# Side-chain swaps in a minibinder against a DUF1795 protein

The target is a DUF1795 domain-containing protein from Halobacteriales.

Target sequence: MDAPEDGGVRLLDRQTFEPVVTAETGHDAPVEDLRPGYLVDADLDWTRPEPTVQSLSVRRPTLYVFADGVEPMFEAARETWTDARAAGDSMNSRVTRNTDNEVNGVLYVFAEDPTNGTFEAFRDGTRPLEPLVDRVNEREGATSREVFVLRPEGGEFVVVTIALQKGGQFADTLRETYDASRPSEPLE

Starting binder sequence: MSKNEPYMSREFAREYKRAIEAASRPSTFLGIEDGYYRYRDRDGRIRYIPEEELNKRTLYVYVRR

All structures and binding outcomes here are computed, and none was measured experimentally.

## 1. Y39K/Y60M

Y39K/Y60M is predicted to be neutral, so the starting design remains the template. Binder Lys39 forms a salt bridge with target Glu18, which the tyrosine only grazed. In the binder's last strand, Met60 keeps the backbone pairing with target Leu12 but loses the hydrogen bond to Asp134. Gain and loss may cancel.

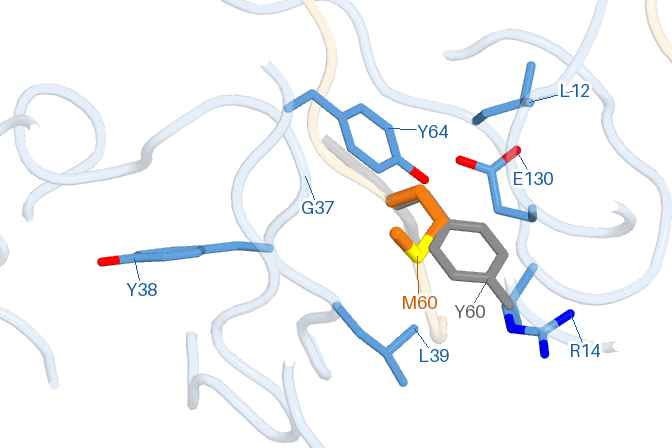
Y60M near target Leu12, Arg14, Leu39 and Glu130, with the old side chain gray, the new one orange and target residues blue. These views use one predicted model apiece and draw its polar contacts as dashes; a bond that most other predictions lack is treated as absent in the text.

## 2. F12R/A23S/Y60F

This variant is predicted to bind more weakly, and its pose shifts. In the binder's first helix, Phe12 rested on target Pro131, Leu132 and Arg135; its replacement brings positive charge near Arg135, probably causing repulsion. Binder Ser23 loses alanine's contacts with target Arg10, Leu12 and Pro128, while Phe60 lacks the hydroxyl that bonded target Asp134.

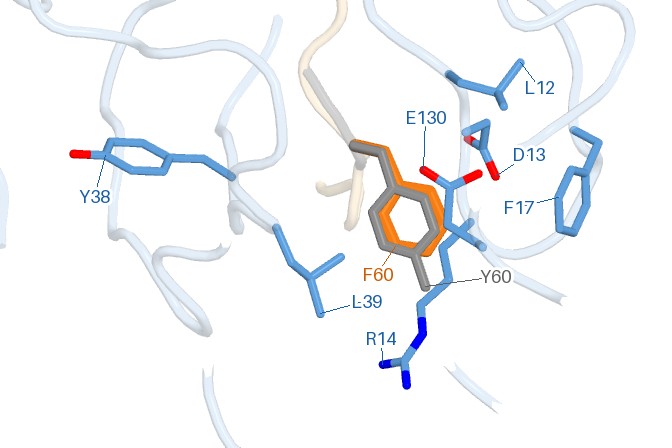
Y60F near target Leu12, Arg14, Leu39 and Glu130.

## 3. I20F

I20F scores level with the template. On the first helix, the larger ring keeps isoleucine's packing against target Arg127 and Pro128 and also reaches Thr126. This loop apparently accommodates extra bulk without rewarding it.

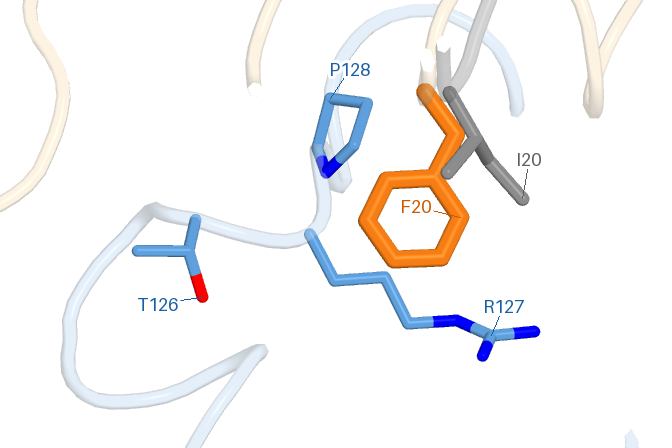
I20F beside target Thr126, Arg127 and Pro128.

## 4. L54I

L54I leaves predicted binding about unchanged. In the binder's second helix, either isomer lies against target Trp46 and hydrogen-bonds to it through the backbone, so branching seems unimportant.

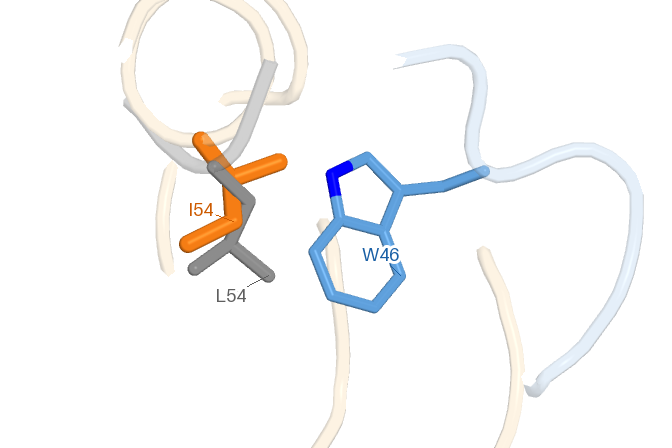
L54I beside target Trp46.

## 5. Y7R/R64E

Y7R/R64E is predicted to be deleterious. Tyr7, in the binder's N-terminal loop, nestled among target Val95, Val106, Tyr108, Arg135, Val136 and Arg139. Arginine abandons this site, whose hydrophobic and positive groups plausibly disfavor it, and neighboring backbone hydrogen bonds disappear. Binder position 64 had little contact to lose.

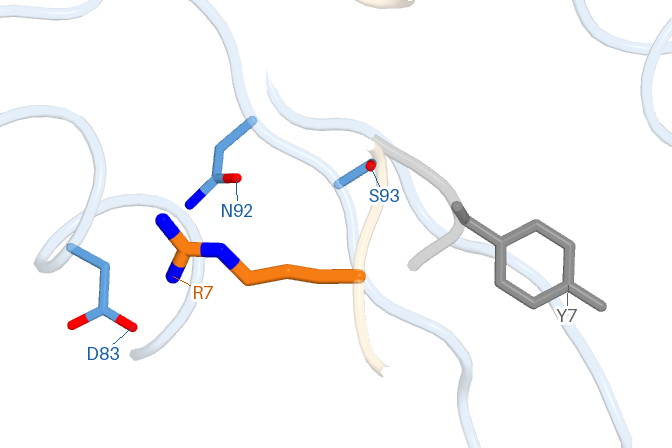
Y7R near target Asp83, Asn92 and Ser93, with the old binder overlaid on the new pose.

## 6. Y7T/M8L/F29M

The variant underperforms in silico. Threonine also vacates the site of binder Tyr7, suggesting that it needs a large ring. Binder Leu8 retains target Met91 and Tyr108 but loses Asn92, Phe110 and a backbone bond to Ser93. Binder Met29 only brushes target Trp46 and Pro49, where phenylalanine packed. Any of these losses could contribute.

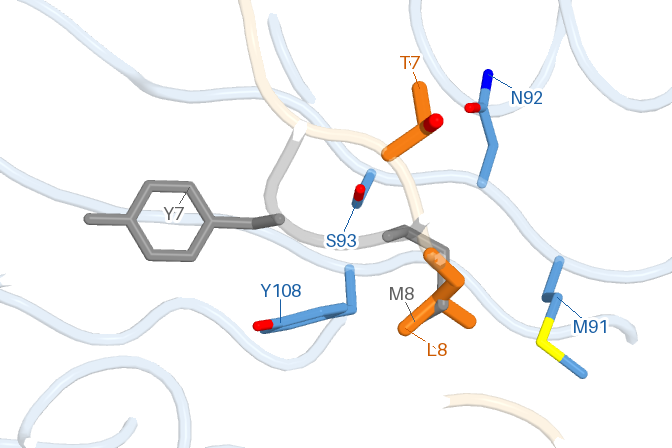
Y7T/M8L near target Met91, Asn92, Ser93 and Tyr108, with the old binder overlaid on the new pose.

## 7. Y16R/Y37W

Y16R/Y37W scores below the template and shifts the pose. Binder Tyr16 spanned target Phe110, Pro128, Pro131 and Leu132, hydrogen-bonding to the Pro128 backbone. Arginine bonds to target Tyr108 instead, but covers less of this nonpolar patch and approaches the like-charged Arg135. Binder Trp37 also loses tyrosine's contact with target Trp46.

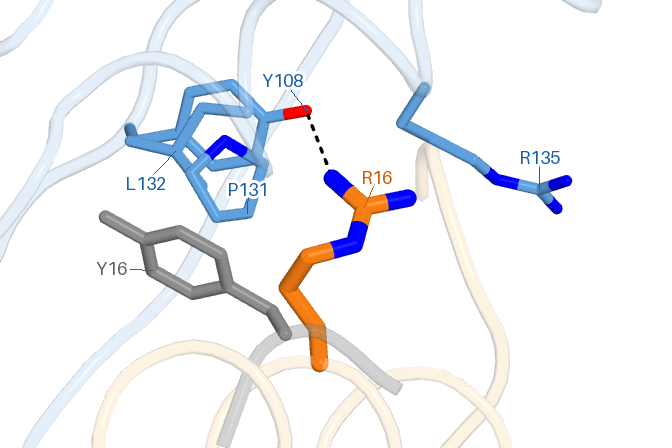
Y16R near target Tyr108, Pro131, Leu132 and Arg135, with the old binder overlaid on the new pose.

## 8. N55V

N55V is predicted to be neutral. Binder position 55, at the end of the second helix, pairs with target Leu44 through backbone atoms, which valine supplies as readily as asparagine.

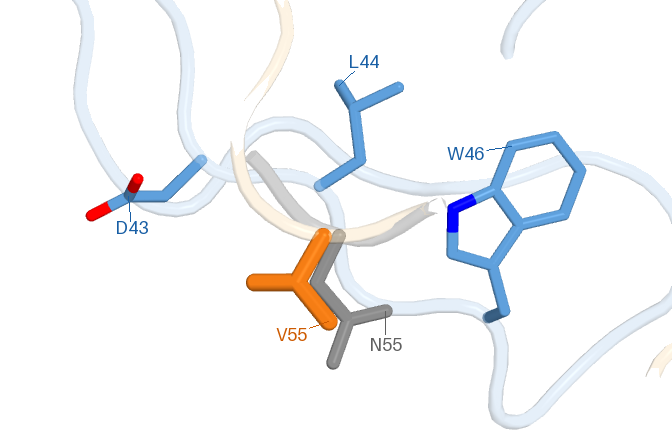
N55V near target Asp43, Leu44 and Trp46.

## 9. Y39F/N55K

Y39F/N55K is predicted to bind more tightly and becomes the template. Without its hydroxyl, the ring at binder position 39 packs against target Trp46 rather than skimming Glu18, which now forms a salt bridge with binder Arg47. Lys55 keeps the backbone bond to target Leu44. The aromatic contact is a plausible contributor, although neither swap is tested alone.

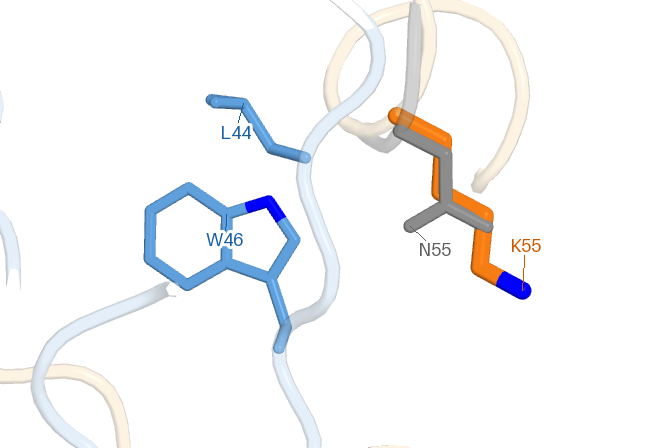
N55K beside target Leu44 and Trp46.

## 10. Y62Q

Y62Q outperforms the template in silico and is carried forward. Just past the binder's last strand, glutamine preserves tyrosine's packing and its backbone pairing with target Arg10. It adds hydrogen bonds to target Arg10, Glu130 and the Gly125 backbone. An amide both donates and accepts hydrogen bonds, which likely suits this mixture of charges.

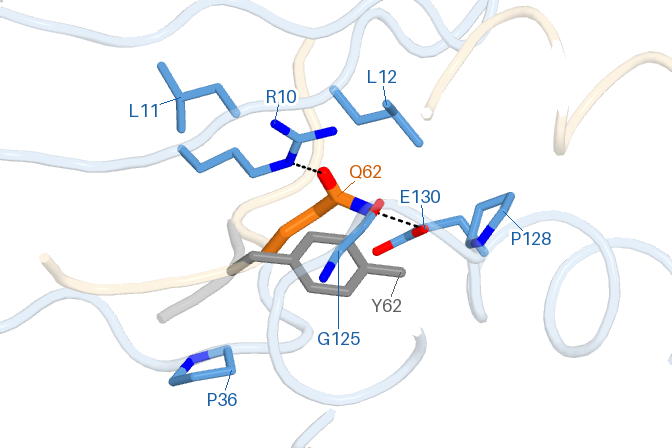
Y62Q among target Arg10, Leu12, Gly125 and Glu130.

## 11. A22E/P26R/V63Y

These swaps are predicted to weaken binding. Binder Glu22 loses alanine's close fit against target Phe17, and neighboring Ala23 loses its backbone bond to that residue. Binder Arg26 finds no lasting partner, while Tyr63 repeats valine's contacts with target Arg10 and Asp124. Disruption around Phe17 may explain the decline.

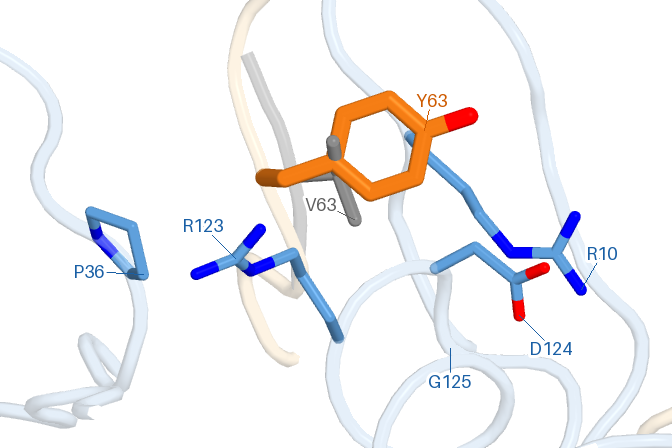
V63Y near target Arg10, Arg123 and Asp124.

## 12. Y60F/V63P

Y60F/V63P scores about the same as the template, which is retained. Binder Phe60 keeps its packing but loses the hydrogen bond to target Asp134. In the binder's tail, Pro63 trades valine's backbone bond to target Arg10 for packing against Pro36, Tyr64, Phe66 and Arg123. The effects could offset each other, or both be small.

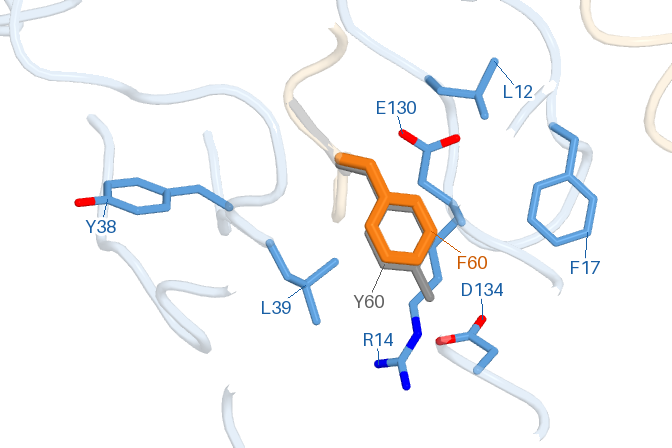
Y60F near target Arg14, Leu39, Glu130 and Asp134.

## 13. F12E/L54A

F12E/L54A is predicted to be beneficial and becomes the template. Binder Glu12 exchanges packing on target Pro131 and Leu132 for salt bridges with Arg135 and Arg139. Binder Ala54 keeps only the backbone bond to target Trp46. Charge complementarity is the likely explanation, consistent with the poorer variant carrying F12R, though neither comparison isolates position 12.

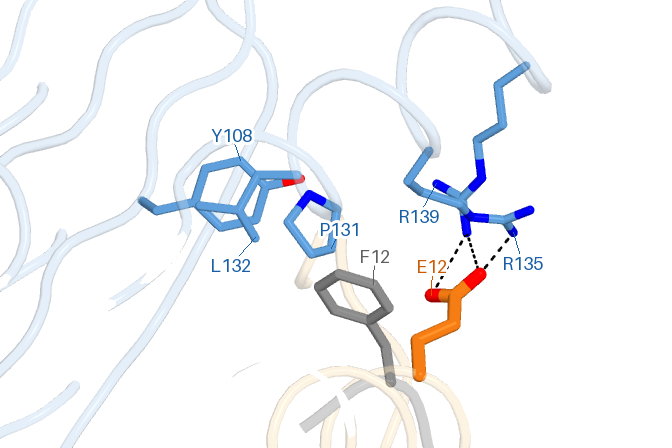
F12E near target Pro131, Leu132, Arg135 and Arg139.

## 14. K3F/Q62M

K3F/Q62M has no clear effect on predicted binding and is not kept. Binder position 3 goes from grazing target Arg94 to having no stable contact. Binder Met62 loses glutamine's side-chain hydrogen bonds but packs more widely, reaching target Leu11 and Pro128, which may compensate.

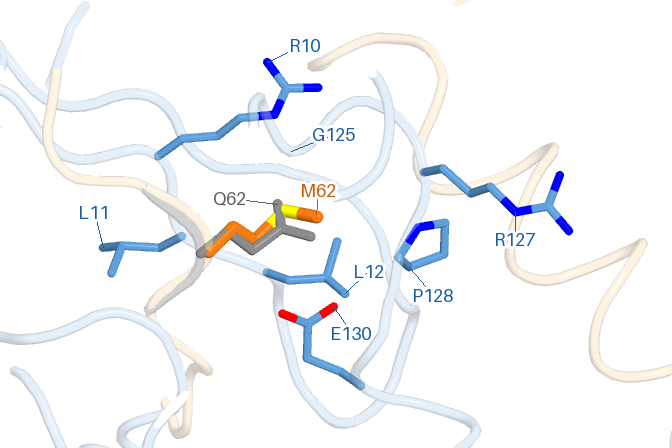
Q62M among target Arg10, Leu11, Leu12, Pro128 and Glu130.

## 15. S2N/S27P/V63P

This variant scores above the template and replaces it. Binder position 2 stays clear of the target, whereas Pro27 gains packing on target Glu18 that serine lacked. Binder Pro63 again leaves target Arg10 for Pro36, Tyr64, Phe66 and Arg123. The prolines may also stiffen their loops, but V63P was neutral alongside Y60F, and its own contribution is unresolved.

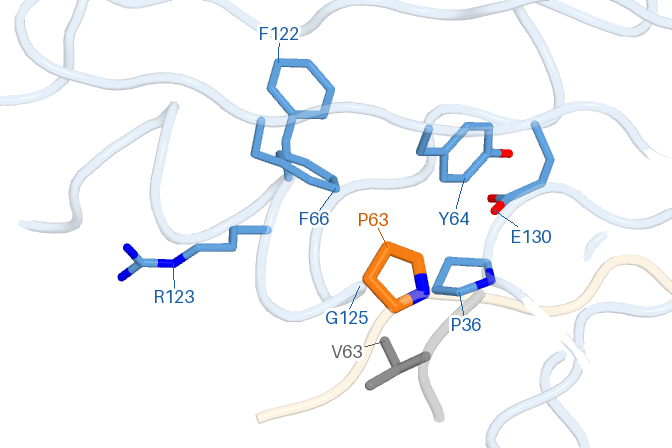
V63P against target Pro36, Tyr64, Phe66 and Arg123.

## 16. A22W

A22W is predicted to bind more weakly. Binder Ala22 sat against target Phe17, whereas tryptophan contacts Glu18 instead. Together with the variant carrying A22E, this suggests that a small side chain fits best here.

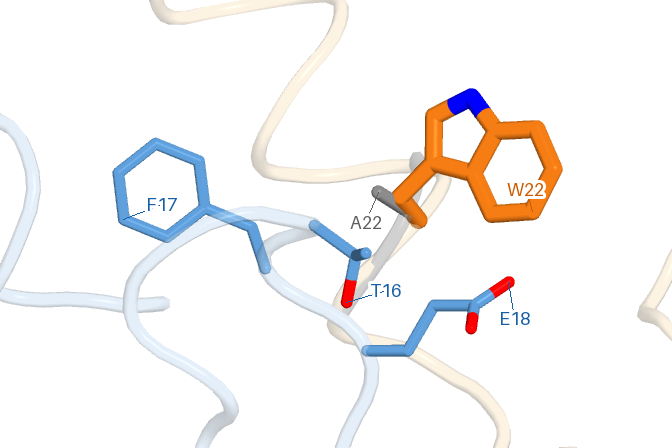
A22W near target Thr16, Phe17 and Glu18.

## 17. I20T/F29W/V61Y

The variant underperforms by a large margin in silico. Binder Thr20 still touches target Pro128, but Trp29 loses target Trp46. Binder Tyr61 keeps its backbone pairing while trading side-chain packing on target Tyr38 for Val9, and binder Glu15 loses its salt bridge to target Arg135. Crowding at position 61 is possible, but the contacts do not explain so large a drop.

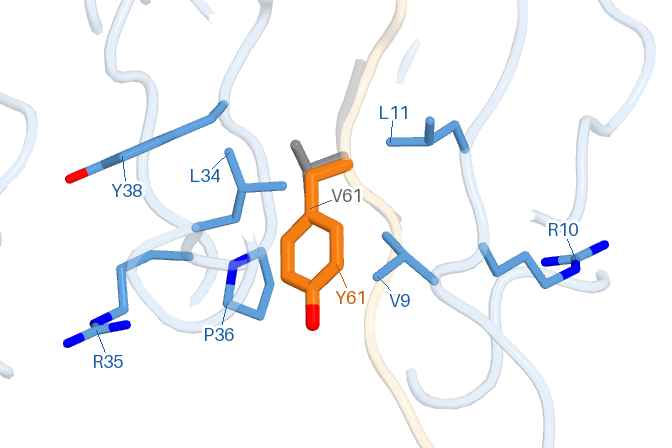
V61Y among target Val9, Leu11, Leu34, Pro36 and Tyr38.

## 18. A19K/P26K

A19K/P26K is predicted to be deleterious. Both lysines keep the earlier contacts, position 19 with target Phe17 and Pro131 and position 26 with target Pro19. However, binder Glu15 loses its salt bridge to target Arg135, and binder Ala23 its backbone bond to target Arg10. Long, charged side chains may unsettle the helix against this nonpolar surface.

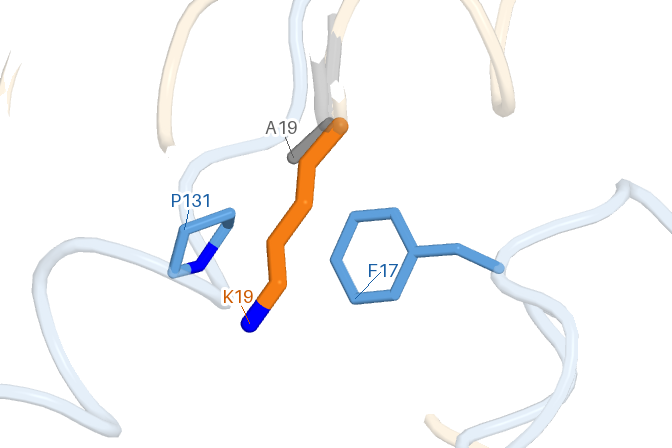
A19K beside target Phe17 and Pro131.

## Final design and target preferences

The best design is variant 15, carrying S2N/F12E/S27P/Y39F/L54A/N55K/Y62Q/V63P. It scores far above the starting design, with a confidently predicted interface.

Final binder sequence: MNKNEPYMSREEAREYKRAIEAASRPPTFLGIEDGYYRFRDRDGRIRYIPEEEAKKRTLYVQPRR

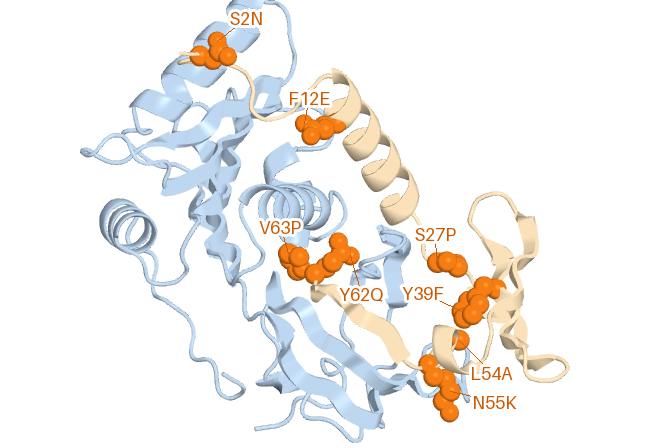
The final complex, with the target pale blue, the binder pale orange and side chains that differ from the start as orange spheres.

The predictions favor keeping the backbone pairing of binder residues 57–62 with target Arg10–Arg14 and Gly37–Ala42. Along this stretch, they support compact valine at 61, tyrosine at 60 with some tolerance for substitution, and glutamine or methionine at 62. Prolines are accepted at binder positions 27 and 63, and the side chains at 54 and 55 appear permissive.

Elsewhere, the favored designs place binder Tyr7 and Met8 against the target's hydrophobic strand surface, Tyr16 by target Pro131 and Leu132, and aromatic residues at 29, 37 and 39 around target Trp46. They present glutamates at binder positions 12 and 15 to the basic patch of target Arg135 and Arg139, and alanines at 19 and 22 to target Phe17.

The predictions disfavor bulk at binder position 22. Less certainly, because the swaps came in groups, they also disfavor removing the ring at 7, adding positive charge at 12, 16, 19 or 26, and enlarging residues 29 or 61.